# An antibody Fv against a Vgr family protein

## The surface under the binder

The binder covers a patch made mostly of strands and loops, rich in arginine and lysine, with a tryptophan on a helix. This surface belongs to a type VI secretion system Vgr family protein from the pseudomallei group, possibly a single domain of it. All structures and binding effects here are computed estimates that experiments would have to confirm.

Target sequence: GVITGTIASSGGWKDPYLNGQGEYIVDLHLDRDTRAPGLQSCPMRLAKPFAGPNQTGFHFGLVEGTVVGVSFLWGCVDLPFISHVLHTAQHTDPIVAGIPWVTRNTIRTRSNNTVELDDREGQEHIKVATEHGKTQLNLGYTVGRDQRLRGEGFELRTDDRGHVRAGGGLLVSSDRQEKAIGQSSDTRPMT

Starting Fv: VH: EVQLVESGGGLVQPGGSLRLSCAASGYTFNDYYMNWVRQAPGKGLEWVGDIYFNDGGTNYNQNFKDRFTISRDKSKNTAYLQMNSLRAEDTAVYYCAREDESVFDISYINYWGQGTLVTVSS VL: DIQMTQSPSSLSASVGDRVTITCRASESISYYGNNALNWFQQKPGKAPKLLIYSASFLQSGVPSRFSGSGSGTDFTLTISSLQPEDFATYYCHQLYGTSSAFGQGTKVEIK

This is the structural model for those sequences.
């Protein structure tokens, strides 16, 4: 079965705390009748949707206080791993009930870095955003705080500096189609 | 960077009208909410209303809906507050203020002008 | 319309004190990942300055001694160690959808 635990760190770290092997310290939620010696606080690895060679994989760091499910390889008490990560009343879901939110597929991290894919029919959009410099890539049917249309198409915006670079050339056009005309590259200055 | 400059304040008699302007600069996109907020002498902040520059849609504090009208001119990047049937209690510093946006419909006023004083007295 | 009520209306405190100001909304202002409550500081003769947005996010350039918390109808601004420049009036502000309202303000004075 699965038992639960809480991610721990030494010293009350605010950021994810992993050892040199990529393991978390987990305080297991054991009662006295199921408690085994040495399982109260263990380093263990998070099972991930993807783990590949050469440091490839799917990684979102866990912070102290995160509730997890713990399982054991082959049922062996010496081979624990984190099998689940759980929202709780204290660490609530980013998407719960209601329109427009149930159609928004979301990755959201602690600093409000966000990838949002909204499937609302006729109002589909993608947003990739960070709070730093309010830097955003908005695609599709972009809305404001009252769900009124803010824009359609695409927008790349920031309060900081922006750069557009292309080693093979850059075309900026208001045509419905690109036309290959002429002999030389056409690189327009950024404004 | 972002600058907001209010103008058009002054002395007006009760029952009179006055139009305030808010000229915005330091940004190239004008699809944001612009707000009007007032503060009577010695009193707190009171939201008057807002306007979304993209479609010109407005929202009002119910206390002002019948007397005040918010509008904008996209080509001048300017918002307006038309105040009619003015009363002594409308004496206040009037601020324009622009919102910033984030994800999850998070919005907040982040830029304020310095305000323009409107005095309504007989 | 949503009404915002701040408490206290004023307080006196010394440099170094921990200060707590509360704000209560007449209905829940927690919306789908957004606790739609902002905090402002205002000094006499000046425009307000944003401190905290969405209840708990610290605005750029605001000292870390300021923090915000809360959800639903009840929200708190905390100054962990009051500094001389923090003597000012503080306002909470609800902003979401078509709705906007300020609290009546809390004046923080030197003791």
């Amino acid at each position: 079965g699965v038992i639960t635990g809480t991610i721990a760190s030494s010293g009350g770290w605010k950021d994810p705390y992993l050892n040199g092997q990529g393991e978390y310290i987990v305080d297991l939620h054991l009662d006295r009748d199921t408690r085994a010696p040495g399982l109260q606080s263990c380093p263990m690895r998070l099972a991930k949707p993807f783990a590949g060679p050469n440091q490839t994989g799917f990684h979102f760091g866990l912070v102290e206080g995160t509730v997890v499910g713990v399982s054991f390889l082959w049922g062996c008490v010496d081979l624990p791993f984190i099998s689940h990560v759980l929202h709780t009343a204290q660490h609530t879901d980013p998407i719960v009930a209601g329109i427009p939110w149930v159609t928004r597929n979301t990755i959201r991290t602690r600093s409000n870095n966000t990838v949002e894919l909204d499937d609302r029919e006729g109002q589909e959009h993608i947003k990739v955003a960070t709070e730093h410099g309010k830097t955003q890539l908005n695609l599709g049917y972009t809305v404001g705080r009252d769900q009124r249309l803010r824009g359609e198409g695409f927008e790349l915006r920031t309060d900081d500096r922006g750069h557009v670079r292309a080693g093979g050339g850059l075309l900026v056009s208001s045509d419905r189609q690109e036309k290959a005309i002429g002999q030389s590259s056409d690189t327009r200055p950024m404004t | 960077e972002v600058q907001l400059v209010e103008s058009g304040g002054g002395l007006v008699q009760p029952g009179g009208s006055l139009r305030l302007s808010c000229a915005a600069s330091g940004y190239t996109f004008n699809d944001y909410y612009m707000n009007w907020v007032r503060q009577a002498p010695g009193k707190g902040l009171e939201w008057v209303g807002d306007i979304y520059f993209n479609d010109g849609g407005t929202n009002y504090n119910q206390n002002f809906k019948d007397r005040f009208t918010i509008s904008r001119d996209k080509s001048k990047n300017t918002a307006y507050l038309q105040m009619n049937s003015l009363r002594a209690e409308d004496t206040a510093v009037y601020y324009c203020a622009r919102e910033d946006e984030s994800v999850f419909d998070i919005s907040y006023i982040n830029y304020w002008g310095q305000g323009t004083l409107v005095t309504v007295s007989s | 319309d949503i009404q915002m009520t701040q408490s206290p209306s004023s307080l006196s405190a010394s440099v170094g004190d921990r200060v707590t100001i509360t704000c209560r909304a007449s209905e829940s202002i927690s919306y789908y990942g957004n606790n739609a409550l902002n905090w402002f500081q205002q000094k006499p003769g000046k425009a307000p300055k944003l401190l905290i947005y969405s209840a708990s996010f610290l605005q750029s350039g605001v000292p870390s001694r300021f923090s915000g918390s809360g959800s639903g109808t009840d929200f708190t601004l905390t100054i962990s160690s009051l500094q001389p420049e923090d003597f000012a009036t503080y306002y909470c502000h609800q902003l979401y959808g078509t709705s906007s309202a300020f609290g009546q303000g809390t004046k923080v004075e030197i003791k």

Binder residues carry H: for the heavy chain or L: for the light chain, and target residues have no prefix. Numbering runs sequentially along each chain. Each candidate is compared with the parent sequence, the best design up to that point.

## CDR-L1 and CDR-H3

With L:Y32G introduced, the predicted affinity for the target rises. The tyrosine in CDR-L1 rests against G98 and W101, whereas glycine only grazes P94, W101 and R108. Elsewhere, H:D31 gains a salt bridge with R150 and H:D105 meets G144, while L:Y53 loses its packing against E131. Removing the ring may let the Fv settle more comfortably. The change enters the parent sequence.

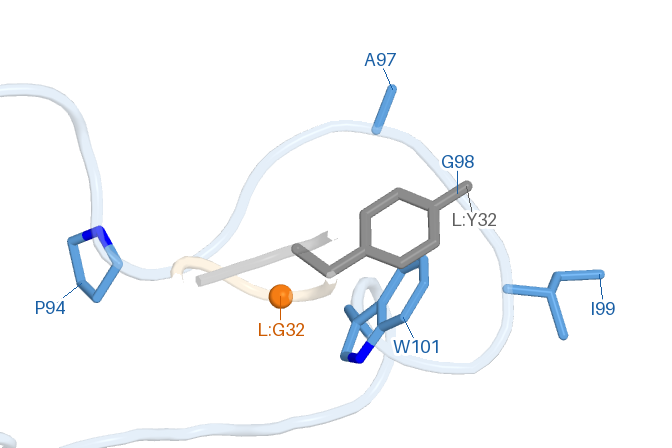
L:Y32G near P94, G98 and W101, with the old side chain gray, the new one orange and target residues blue. Each close-up shows one of several predicted models, with close polar atoms joined by dashes; a bond that most other predictions lack is treated as absent in the text.

H:S102N leaves the Fv a stronger binder in the prediction. In CDR-H3, the serine's hydrogen bond to E131 gives way to light contact with N112, E131 and K134. H:Y33 gains a hydrogen bond to R148 and H:E101 one to the R145 backbone, but salt bridges from H:E101 to R150 and H:D105 to R104 disappear. This mixed exchange does not clearly explain the gain. Asparagine is carried forward.

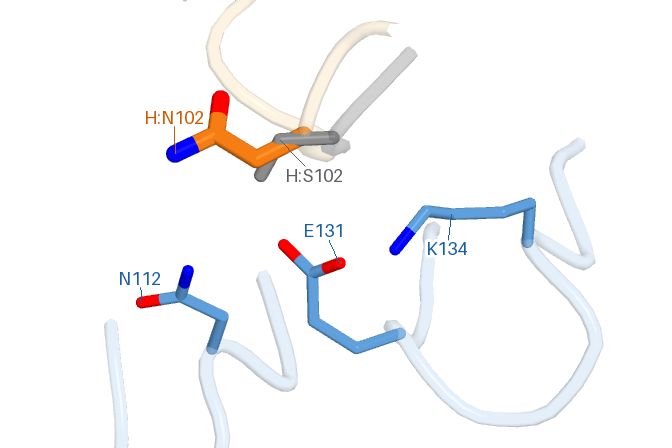
H:S102N with N112, E131 and K134.

## CDR-L1 beside R108 and W101

For the L:N34W candidate, the interface is predicted to bind far worse. Asparagine hydrogen-bonds to R108, while tryptophan lies against R108 and N112 without that bond. The backbone bond to R108 also shifts from L:G33 to L:G32, suggesting that the bulky ring displaces the loop. Asparagine stays.

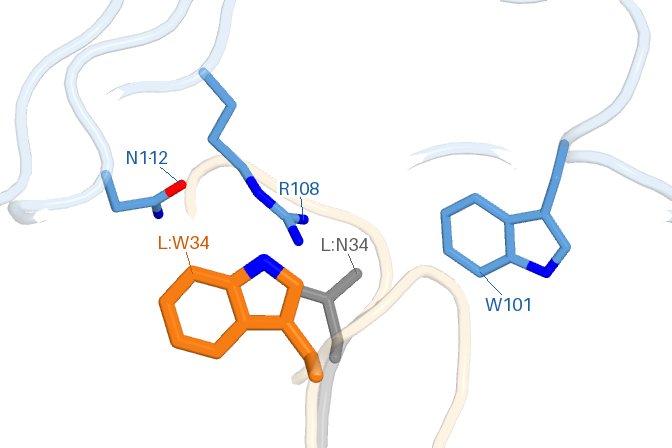
L:N34W alongside W101, R108 and N112.

The L:G32K candidate, built from the same parent sequence, is modelled as a much weaker binder. Lysine leans on W101, which glycine only brushes, and H:D105 loses contact with G144. Both tyrosine and lysine touch W101 yet fare worse than glycine, so this position probably benefits from minimal bulk or backbone freedom. Glycine is retained.

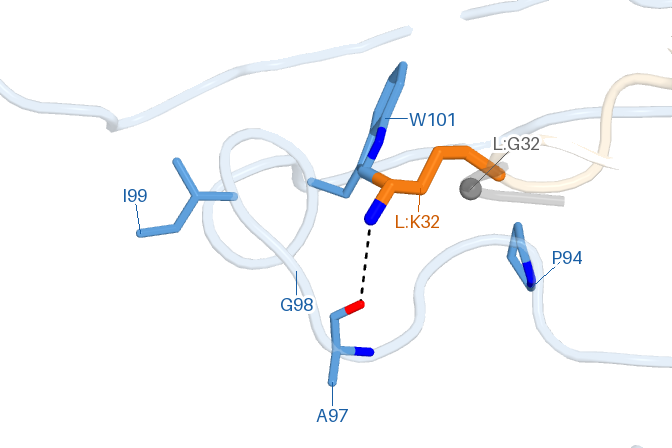
L:G32K beside P94, G98 and W101.

Here is the call for L:Y31R: predicted binding is about flat. Tyrosine and arginine alike make only glancing contact with W101, and no other contacts change. In this parent sequence the side chain seems to contribute little, and tyrosine remains.

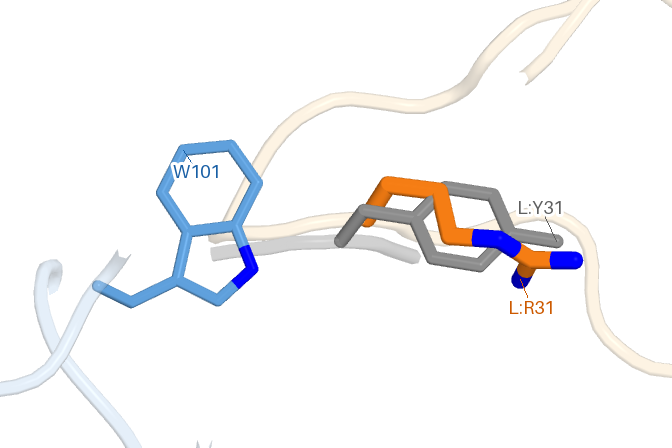
L:Y31R next to W101.

## CDR-L3 and CDR-L1 around D146 and W101

With L:G97A introduced, the computed affinity rises. This CDR-L3 position keeps its backbone hydrogen bond to R145, and the added methyl group nestles against D146. H:D31 gains packing against R150, though it also nears the like-charged E155, and H:E101 adds a backbone hydrogen bond to K134. Alanine plausibly fills a small gap and steadies the loop. It joins L:Y32G and H:S102N in the parent sequence.

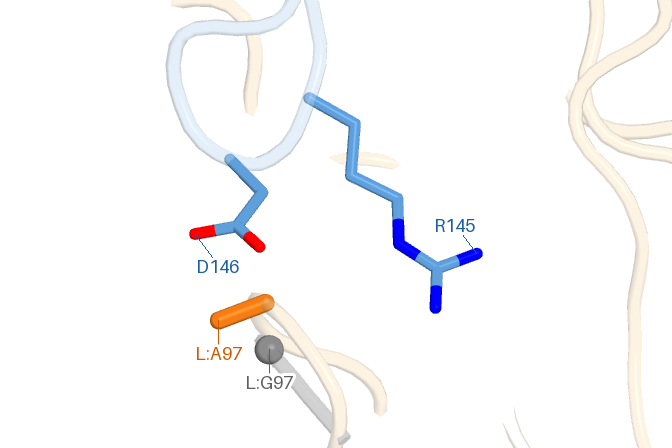
L:G97A with R145 and D146.

L:Y96L leaves the Fv with weaker predicted binding. The CDR-L3 tyrosine lies against W101, but leucine finds no lasting contact with the target, and the H:E101 bond to K134 is lost. A shorter, branched side chain apparently cannot replace the ring's reach and flat face. Tyrosine is kept.

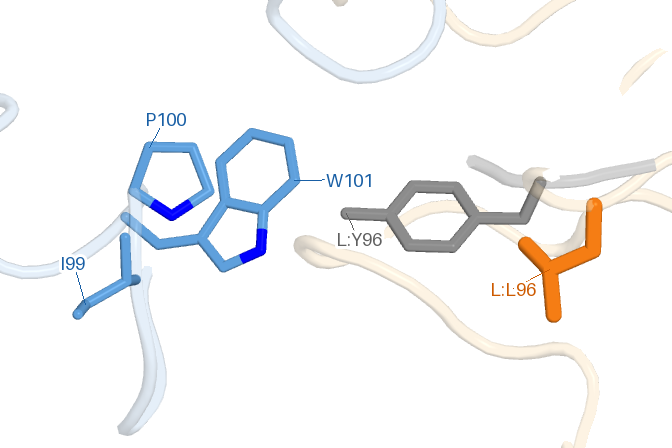
L:Y96L near I99, P100 and W101.

For L:Y31R, now made in the parent sequence containing L:A97, the interface is expected to bind worse. Here tyrosine sits firmly against W101. Arginine keeps that contact and adds a salt bridge with D146, but H:E99 loses its packing against R145 and H:E101 its bond to K134. A change that was neutral earlier may cost more once the tyrosine is engaged, even with a new ion pair. It is not adopted.

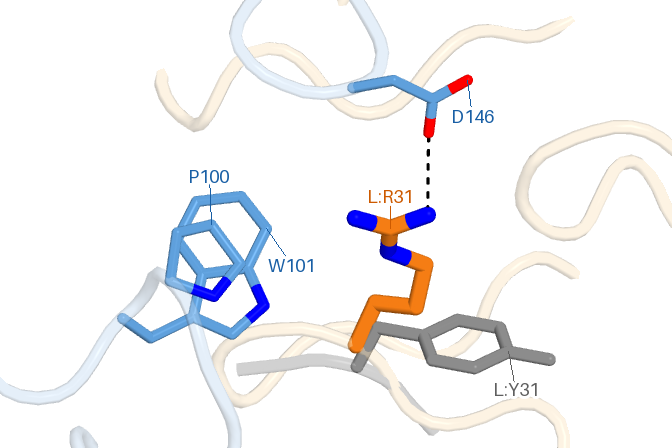
L:Y31R among P100, W101 and D146.

## The heavy chain around R145 and R148

The H:N102R candidate comes out weaker than the parent sequence in the prediction. Where asparagine skims N112, E131 and K134, arginine lies against G144 and R145 and makes a backbone hydrogen bond to Q136. Its neighbor H:V103 loses contact with N112 and T114. A long cation beside R145 may disturb CDR-H3, so the added contacts need not help. Asparagine stays.

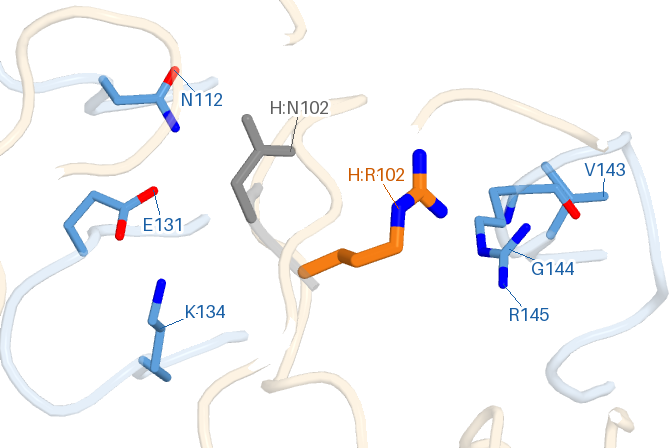
H:N102R with N112, E131, K134, G144 and R145.

For H:Y52R, the call is that predicted binding is sharply down. The CDR-H2 tyrosine rests on R148 and hydrogen-bonds to the L149 backbone. Arginine preserves that bond and touches R150, but brings its positive charge close to R148. Repulsion in place of aromatic packing is the likely cost, and the change is dropped.

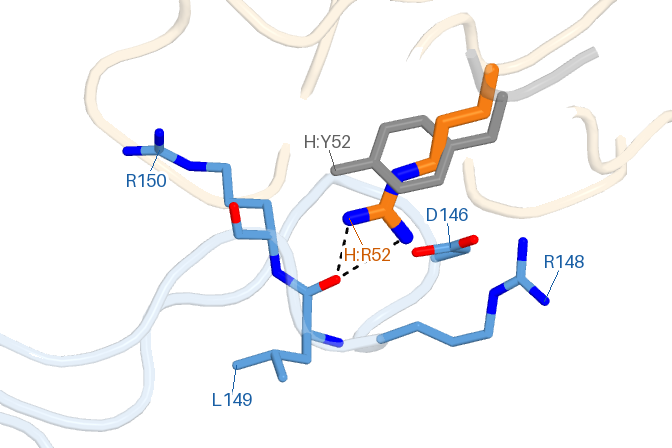
H:Y52R facing R148, L149 and R150.

With H:Y33G introduced, the modelled affinity falls. This CDR-H1 tyrosine packs against R145 and hydrogen-bonds to R148, while glycine scarcely reaches R145. H:Y52 picks up contact with R145, apparently without making up the loss. Tyrosine suits arginine by offering both a flat ring and a hydroxyl, and it is retained.

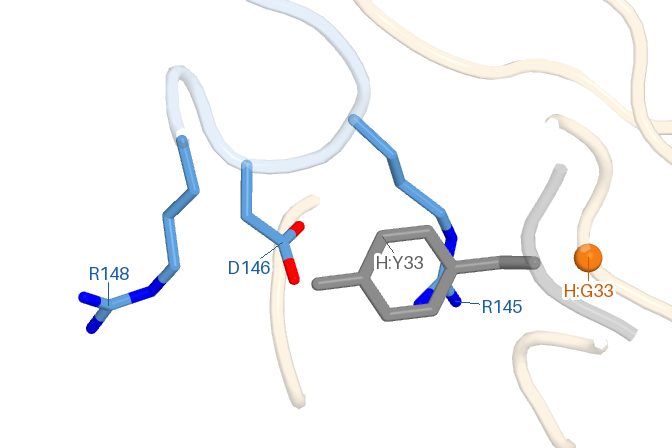
H:Y33G with R145, D146 and R148.

H:D50I leaves the Fv a far weaker binder by prediction. The CDR-H2 aspartate forms a salt bridge with R145, which isoleucine cannot do. The candidate cannot be placed reliably on the target, so its contacts are unknown. Losing a charge partner for R145 is a reasonable explanation, and aspartate remains.

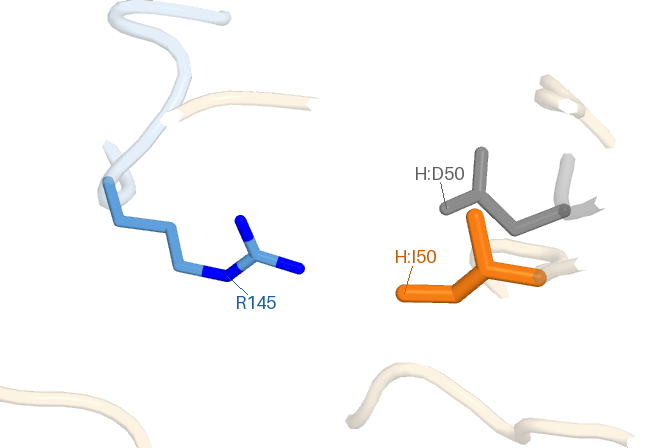
H:D50I beside R145.

## Aromatic positions in CDR-L2 and CDR-L3

For the L:F57W candidate, the interface is computed to bind worse. Phenylalanine in CDR-L2 covers S111, N112 and E131, whereas tryptophan keeps S111 and N112 but loses E131. L:Y31 also comes away from W101, and L:G33 loses its backbone bond to R108. The larger ring may nudge the light chain out of position, so phenylalanine is kept.

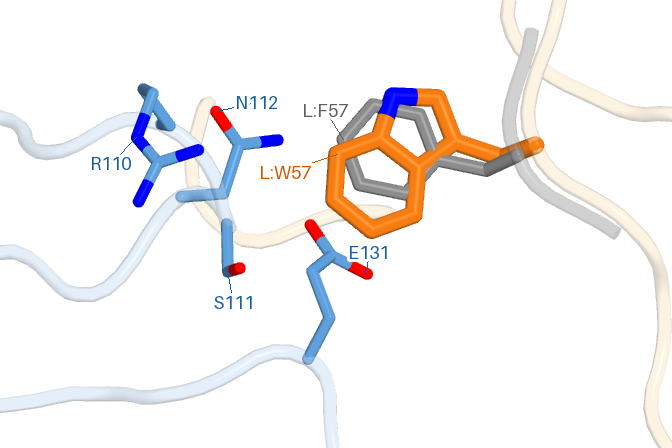
L:F57W near S111, N112 and E131.

The L:Y96I candidate is predicted to be a weaker binder than its parent sequence. Like leucine, isoleucine fails to hold the tyrosine's contact with W101, and neighboring L:A97 loses its packing against D146. Together, these aliphatic replacements suggest that hydrophobicity alone is insufficient here. Tyrosine stays.

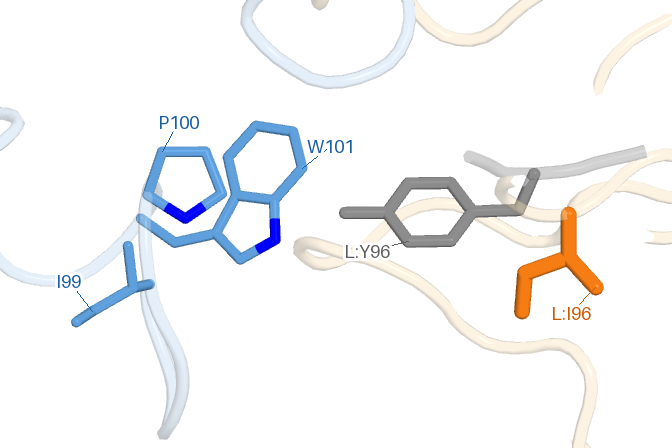
L:Y96I alongside I99, P100 and W101.

## The interface as a whole

The best design combines L:Y32G, H:S102N and L:G97A. Its predicted binding is far better than that of the starting Fv, and its interface is modelled with confidence.

Final Fv: VH: EVQLVESGGGLVQPGGSLRLSCAASGYTFNDYYMNWVRQAPGKGLEWVGDIYFNDGGTNYNQNFKDRFTISRDKSKNTAYLQMNSLRAEDTAVYYCAREDENVFDISYINYWGQGTLVTVSS VL: DIQMTQSPSSLSASVGDRVTITCRASESISYGGNNALNWFQQKPGKAPKLLIYSASFLQSGVPSRFSGSGSGTDFTLTISSLQPEDFATYYCHQLYATSSAFGQGTKVEIK

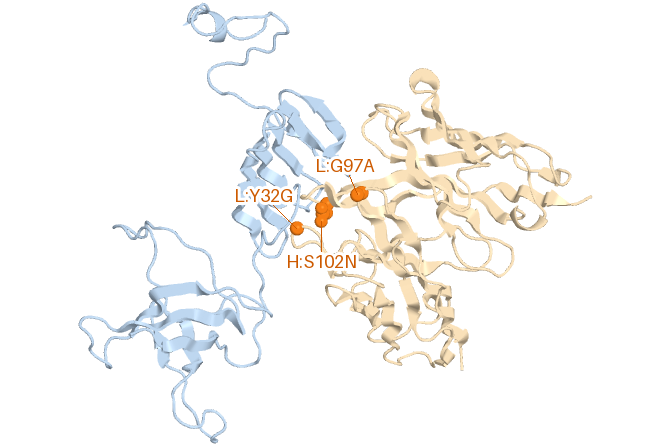
The whole final complex, with the target pale blue, the binder pale orange and side chains that differ from the start as orange spheres.

The predictions favor acidic and aromatic partners for the target's arginines. H:D50 and H:E99 pair with R145, H:D55 with R148, and H:D31 with R150, while H:Y33 and H:Y52 supply rings and hydrogen bonds. In CDR-H3, H:V103 and H:F104 cover N112 and T114, and H:D105 pairs with R104 and K127. Of these acids, only H:D50 is probed by a change.

On the light chain, the predictions favor tyrosines at L:31 and L:96 against W101, asparagine at L:34 for R108, and phenylalanine at L:57. Compact residues do best at the improved positions: glycine at L:32, alanine at L:97 and asparagine at H:102.

The models argue against adding positive charge near R145 and R148, removing the acid at H:50, and stripping the rings from H:33 or L:96. They also disfavor extra bulk at L:32, L:34 and L:57, even where the larger side chain still touches the target.